# Fitting a nanobody to a bacterial MIP18 family-like protein

The nanobody covers a largely nonpolar surface on its target, a bacterial MIP18 family-like domain-containing protein. The site combines two helical stretches with neighbouring loops, which also offer polar groups. Every structure here is computed, and every outcome comes from a model's assessment of the interface, not from a measurement.

Target sequence: MTREEVYQAIEKVEHPEIAATLVELGMILDISVQGQTATVAMALPTLGIPEMVQVALSDSLRQPIENLGLKMEVEFFEMTDQAKNNFFQMAQARWKGSI

Starting nanobody: EVQLVESGGGLVEAGGSLRLSCVASGLLLDIFGMAWFRQVPGQEREFVSHISWFGGSTYYADSVKGRFTISRDNAKNAMYLQMNELKPDDTAVYYCAARGIFGFSVRDEGYYAFWGQGTQVTVSS

Backbone model:
């Protein structure tokens, strides 16, 4: 499996509260594939992330990646200031409501 | 170094009003969703109200709807809870909490990263 195939598998995953994909929101920084493992680098607008949030974010990508026969790993990073600005502008413009 | 500090609790007669405040330091609230939770000793923490990071969306537990109003003032780095028509059942420690925008239930305390230490509200009959 290539990096591009993993990207195509996750590019349609949407944010539950914003009418946008995680990719459109700038939340997917990089994908690497080594052996049977895909590692996704996720950018987040803040790093104060309880374990429940980390698990839930990982789970949002798990099924499409495992359907490719890969194990998934996720690394979390804080967005740059410009990425945060873009994220919140899009979040406000496309807000669907909290759940 | 992040600190959320609640104030405005106290003793009030049933039917009365209180206004709770939550002020943050070490954290700019304008990128966080904010909530109030409350807890009676020996019971689970209960969701009270939530306000979105931009202030345009508010949510209330059914038990407080129509009586409580959540608001925020990002210029003062603060959030508020106006509590009217207070009942003895509203007696609890009230906590403010902050979370990022990750798309999970606003009612679930497990998704909130930062918490205040609480302020006591006691409603006498």
């Amino acid at each position: 499996m290539t990096r591009e195939e993993v990207y195509q598998a996750i590019e349609k995953v949407e944010h539950p509260e914003i009418a946008a994909t995680l990719v459109e929101l700038g939340m997917i920084l990089d994908i690497s594939v080594q052996g049977q493992t895909a590692t996704v680098a996720m950018a987040l607008p803040t790093l104060g992330i309880p374990e429940m949030v980390q698990v839930a974010l990982s789970d949002s990508l798990r099924q499409p990646i495992e359907n490719l026969g890969l194990k998934m790993e996720v690394e979390f990073f804080e967005m740059t200031d410009q990425a945060k600005n873009n994220f919140f502008q899009m979040a406000q413009a496309r807000w669907k409501g909290s759940i | 170094e992040v600190q959320l500090v609640e104030s405005g609790g106290g003793l009030v007669e049933a039917g009365g009003s209180l206004r709770l405040s939550c002020v943050a330091s070490g954290l700019l609230l304008d990128i966080f969703g904010m909530a109030w939770f409350r807890q009676v000793p020996g019971q689970e923490r209960e969701f009270v109200s939530h306000i979105s990071w931009f202030g345009g969306s508010t949510y209330y537990a059914d038990s407080v709807k129509g009586r409580f109003t959540i608001s925020r003032d990002n210029a003062k780095n603060a959030m508020y809870l106006q509590m009217n028509e207070l009942k003895p059942d509203d007696t609890a420690v009230y906590y403010c909490a902050a979370r990022g925008i990750f798309g999970f239930s606003v009612r679930d305390e497990g998704y909130y990263a930062f918490w205040g230490q609480g302020t006591q509200v006691t409603v006498s009959s």

Residues are numbered sequentially along each chain, not by an antibody scheme. Each candidate is made from the template, the best design so far, and compared with it.

## 1. Position 102

Does F to L at position 102, in CDR3, make predicted binding better or worse?

Worse, so the template stays. The phenylalanine rests against target L44, I49 and V53, while the candidate cannot be placed reliably. Leucine may be too small for this nonpolar patch.

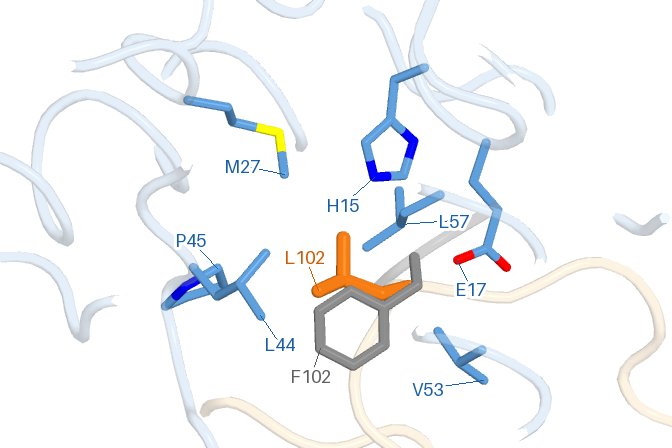
F to L at position 102, with the old side chain gray, the new one orange, and target residues including L44, V53 and L57 blue. These views use one predicted model apiece and draw its polar contacts as dashes; some don't hold up in repeat predictions, and the text doesn't count them.

## 2. Position 106

Is V to I at position 106, in CDR3, expected to at least match the template?

Yes, it surpasses the template and replaces it. Valine only grazes target E17, S98 and I99, whereas isoleucine settles against I99, probably helped by its extra carbon. Elsewhere, binder R99 gains a salt bridge to target E17.

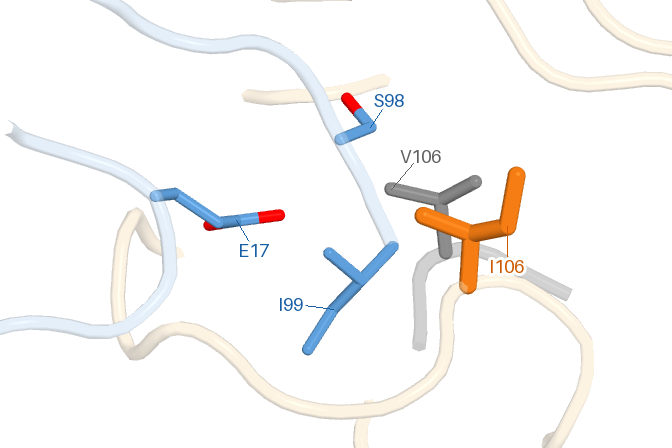
V to I at position 106, beside target E17, S98 and I99.

## 3. Position 31

What verdict describes the predicted effect of I to Y at position 31, in CDR1?

Decline, and the substitution is dropped. Both side chains lie against target F88, so local contacts do not explain it. Farther away, binder S52 loses its hydrogen bond to target S98, and binder I106 shifts from target I99 to S98.

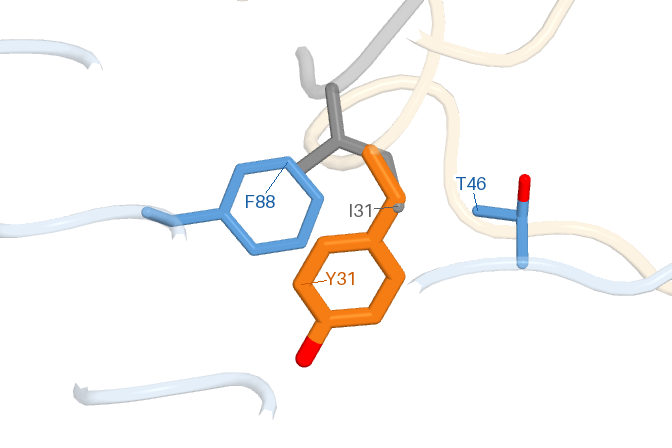
I to Y at position 31, beside target T46 and F88.

## 4. Positions 31, 52 and 53

Is modelled binding better or worse with I to Y at position 31, S to N at 52 and W to F at 53?

Far better, and all three enter the template. Binder Y31 reaches target T46 as well as F88. In CDR2, position 52 trades a hydrogen bond to target S98 for contact with W95, while the smaller ring at 53 still covers target F88, A91, Q92 and W95. Since tyrosine alone is unfavorable, the gain probably depends on the CDR2 substitutions or on the combination.

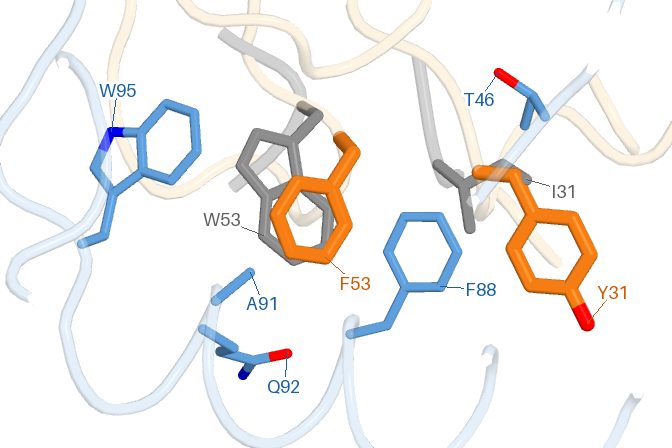
W to F at position 53 and I to Y at 31, with target T46, F88 and W95.

## 5. Positions 106 and 110

Does a candidate with I to D at position 106 and G to T at 110 equal the template's predicted binding?

No, it falls far short and is set aside. Aspartate hydrogen-bonds to target S98 but loses isoleucine's backbone hydrogen bond with target I99. Threonine adds contact with target M52. The new charge may be costly, though neither CDR3 substitution is tested alone.

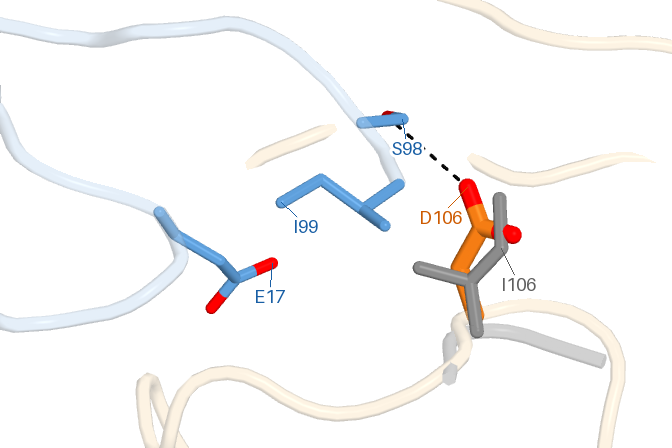
I to D at position 106, near target E17, S98 and I99.

## 6. Position 101

What is the computed consequence of I to N at position 101, in CDR3?

Decline, and a steep one, so isoleucine stays. It lies against target F87 and W95, and its backbone hydrogen-bonds to target H15. Asparagine instead meets target T46 and V53, while binder F102 leaves target L44 and P45 for H15, F87 and F88. A polar side chain seems to suit the aromatic surface poorly, rearranging the loop.

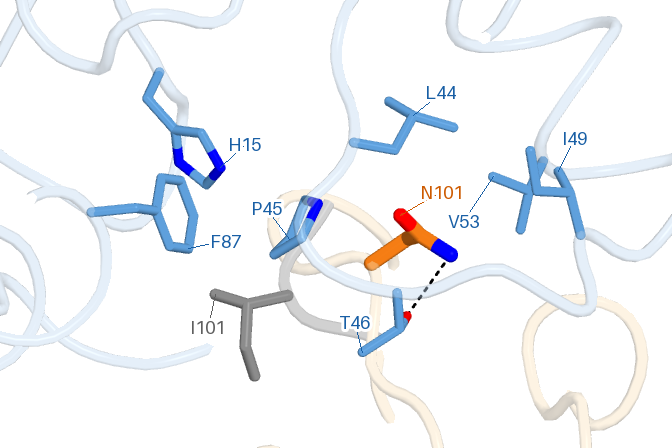
I to N at position 101, among target H15, T46, V53 and F87.

## 7. Positions 53, 54 and 105

Do F to L at position 53, F to I at 54 and S to R at 105 help or hurt predicted binding?

They hurt greatly, and none is kept. The two CDR2 rings together cover target F88, A91, Q92 and W95, while the CDR3 serine skims target I99. The candidate has no dependable placement, so lost aromatic surface and added charge are both possible causes.

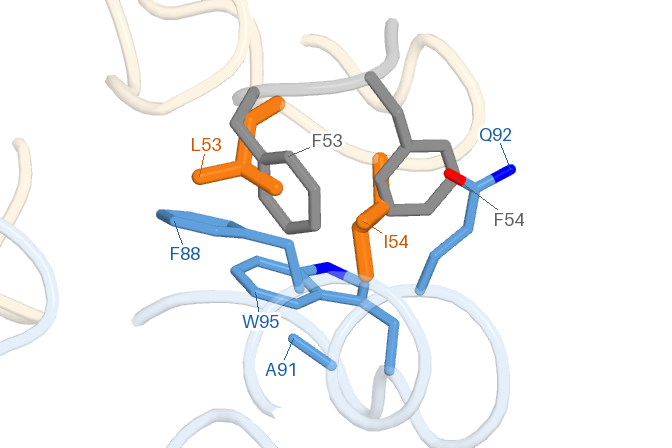
F to L at position 53 and F to I at 54, overlaid on the template's pose near target F88, Q92 and W95.

## 8. Position 52

Is N to Y at position 52 expected to bind at least as well as the template?

No, it falls well short, and asparagine remains. That residue sits against target W95, where a bulky ring may not fit. The model finds no convincing arrangement for the candidate.

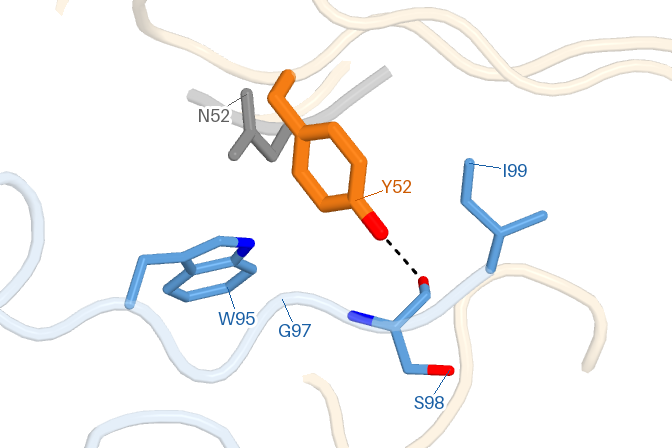
N to Y at position 52, near target W95, G97, S98 and I99.

## 9. Position 102

Which word sums up the modelled effect of F to I at position 102?

Decline, so the template stands. Phenylalanine spans target L44, P45, I49, V53 and L57, but isoleucine retains only V53. Together with the leucine result, this suggests that the patch needs the ring's breadth as well as its nonpolar character.

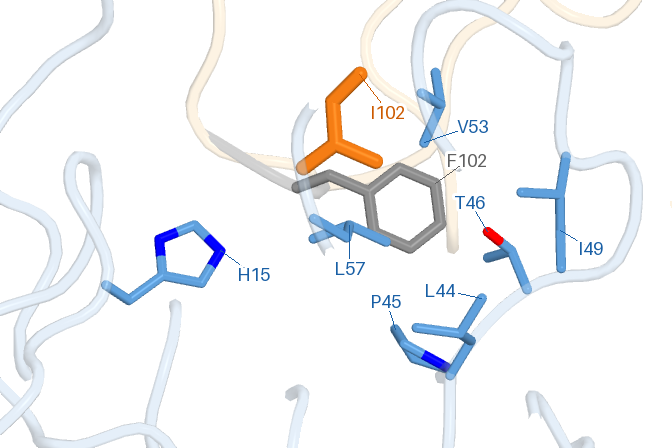
F to I at position 102, among target L44, P45, I49, V53 and L57.

## 10. Position 52

Does N to R at position 52 leave predicted binding better or worse?

Far worse, and it is discarded. Asparagine's contact with target W95 gives way to an uncertain binding arrangement. Arginine and tyrosine differ chemically but are both large, which points to crowding.

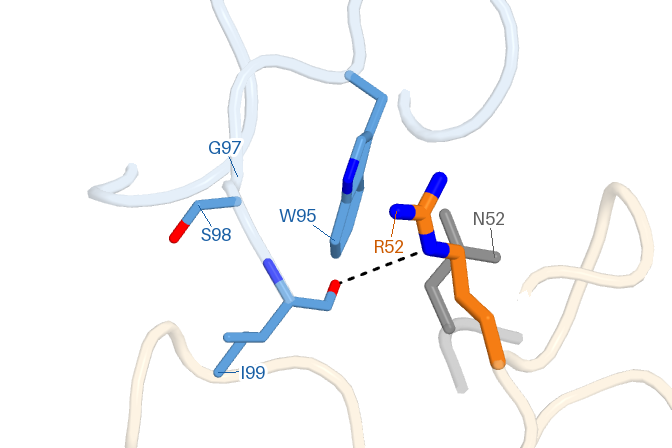
N to R at position 52, near target W95, G97, S98 and I99.

## 11. Position 113

Does A to V at position 113, in CDR3, reach the template's level in the prediction?

No, it falls short, so alanine stays. Alanine touches target G48 and P50, while valine keeps only P50. A branched side chain may sit less snugly against this target loop.

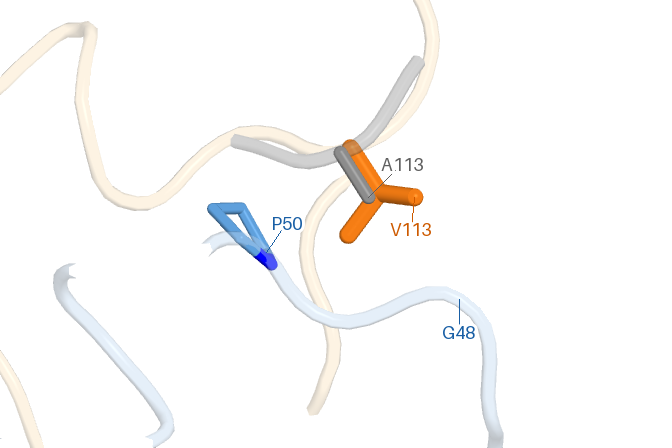
A to V at position 113, beside target G48 and P50.

## 12. Position 54

What verdict captures the expected result of F to S at position 54?

Decline, and the template is unchanged. Phenylalanine leans on target Q92 and W95, whereas serine scarcely reaches Q92. The small polar group probably leaves too much surface uncovered.

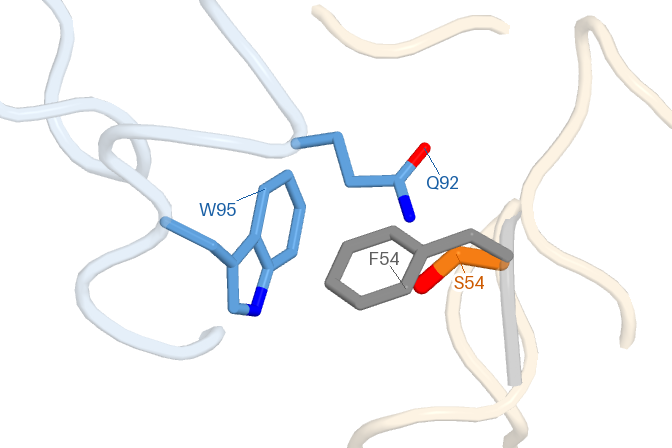
F to S at position 54, beside target Q92 and W95.

## 13. Positions 32 and 59

Is computed binding better or worse with F to Y at position 32 and Y to K at 59?

Neither: it looks about equal, and the template stays. Either CDR1 ring contacts target T46. In CDR2, lysine gives up tyrosine's packing against target S98 and its hydrogen bond to that residue's backbone. Those contacts appear dispensable, unless the two substitutions offset each other.

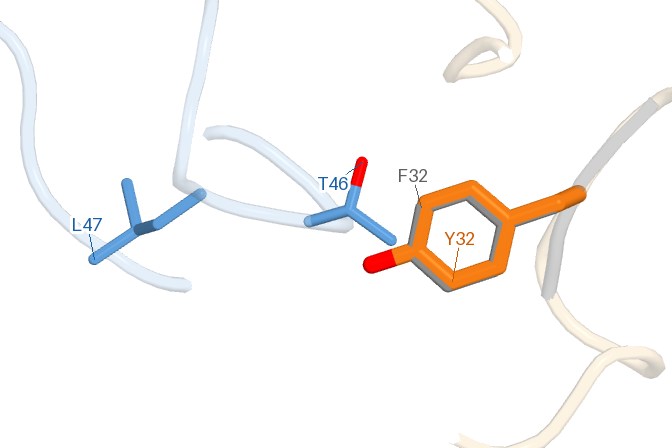
F to Y at position 32, beside target T46 and L47.

## 14. Positions 102 and 104

Can F to H at position 102 with F to W at 104 match the template's predicted binding?

No, it misses by a wide margin, and both phenylalanines stay. They share target V53 and L57, with binder F104 also covering target A56. The candidate cannot be positioned with confidence. Histidine may be too polar, tryptophan too large, or both.

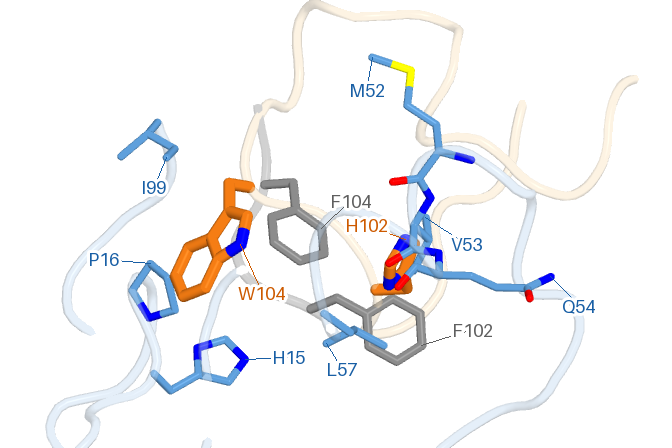
F to H at position 102 and F to W at 104, overlaid on the template's pose near target H15, V53 and L57.

## 15. Positions 59 and 108

What is predicted for Y to K at position 59 with D to I at 108?

Improvement, and both join the template. Lysine again only brushes target S98, and the CDR3 isoleucine touches target M52 less than aspartate does, so contacts do not explain the gain. Removing a charge beside nonpolar methionine might help, but no candidate isolates that substitution.

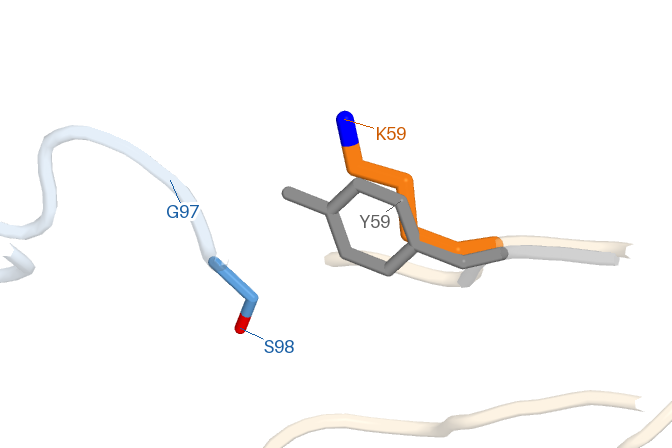
Y to K at position 59, beside target G97 and S98.

## 16. Positions 52, 54 and 112

Do N to R at position 52, F to L at 54 and Y to H at 112 strengthen or weaken modelled binding?

They weaken it sharply and are dropped. In the template, binder N52 and F54 both meet target W95, while binder Y112 hardly reaches target P50. No reliable complex emerges for the candidate. Arginine alone is already very unfavorable, so little can be inferred about the other two.

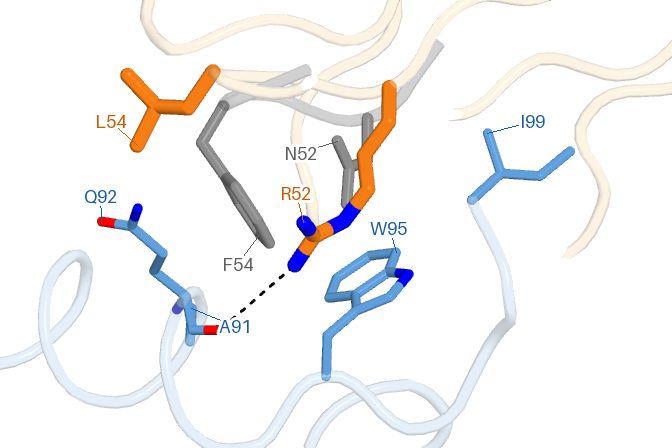
N to R at position 52 and F to L at 54, near target Q92, W95 and I99.

## 17. Positions 108, 112 and 113

Are I to A at position 108, Y to I at 112 and A to F at 113 expected to preserve binding?

No, the candidate falls far below the template, which stands. Binder I108 and Y112 only skim target M52 and P50, respectively, while binder A113 rests directly on P50. The candidate's placement is unresolved. Crowding at 113 would fit the valine result, although any of the three could contribute.

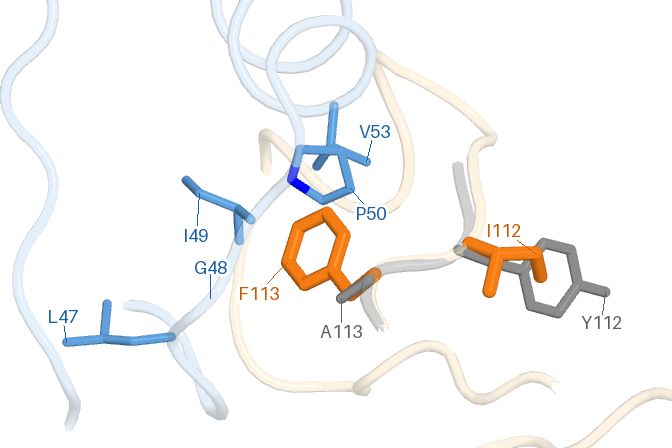
A to F at position 113 and Y to I at 112, overlaid on the template's pose near target G48, I49 and P50.

## The resulting design

Candidate 15 is the best overall, with far better predicted binding than the start and a confidently modelled interface. It carries the new residues Y31, N52, F53, K59, I106 and I108.

Final nanobody: EVQLVESGGGLVEAGGSLRLSCVASGLLLDYFGMAWFRQVPGQEREFVSHINFFGGSTKYADSVKGRFTISRDNAKNAMYLQMNELKPDDTAVYYCAARGIFGFSIRIEGYYAFWGQGTQVTVSS

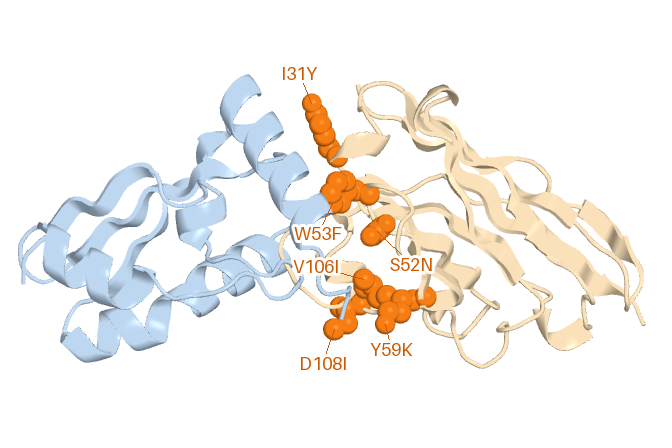
The whole final complex, with the target pale blue, the binder pale orange, and side chains that differ from the start as orange spheres.

## What this target wants

The predictions favor a nonpolar CDR3 core: isoleucine at 101 against target F87 and W95, phenylalanine at 102 across the patch from target L44 to L57, and isoleucine at 106 beside target S98 and I99. Binder F104 and Y111 extend the cover around target V53. Polar contacts accompany this core, with backbone hydrogen bonds to target H15, E17 and I99 and a salt bridge from binder R99 to target E17.

Around target F88, Q92 and W95, the favored combination is aromatic side chains at binder positions 31, 53 and 54 with a compact asparagine at 52. Small alanine suits position 113, while 59 and 108 appear more tolerant.

The predictions argue against bulky residues at 52, larger ones at 113, small polar replacements at 54 or 101, and trading the ring at 102 for an aliphatic side chain.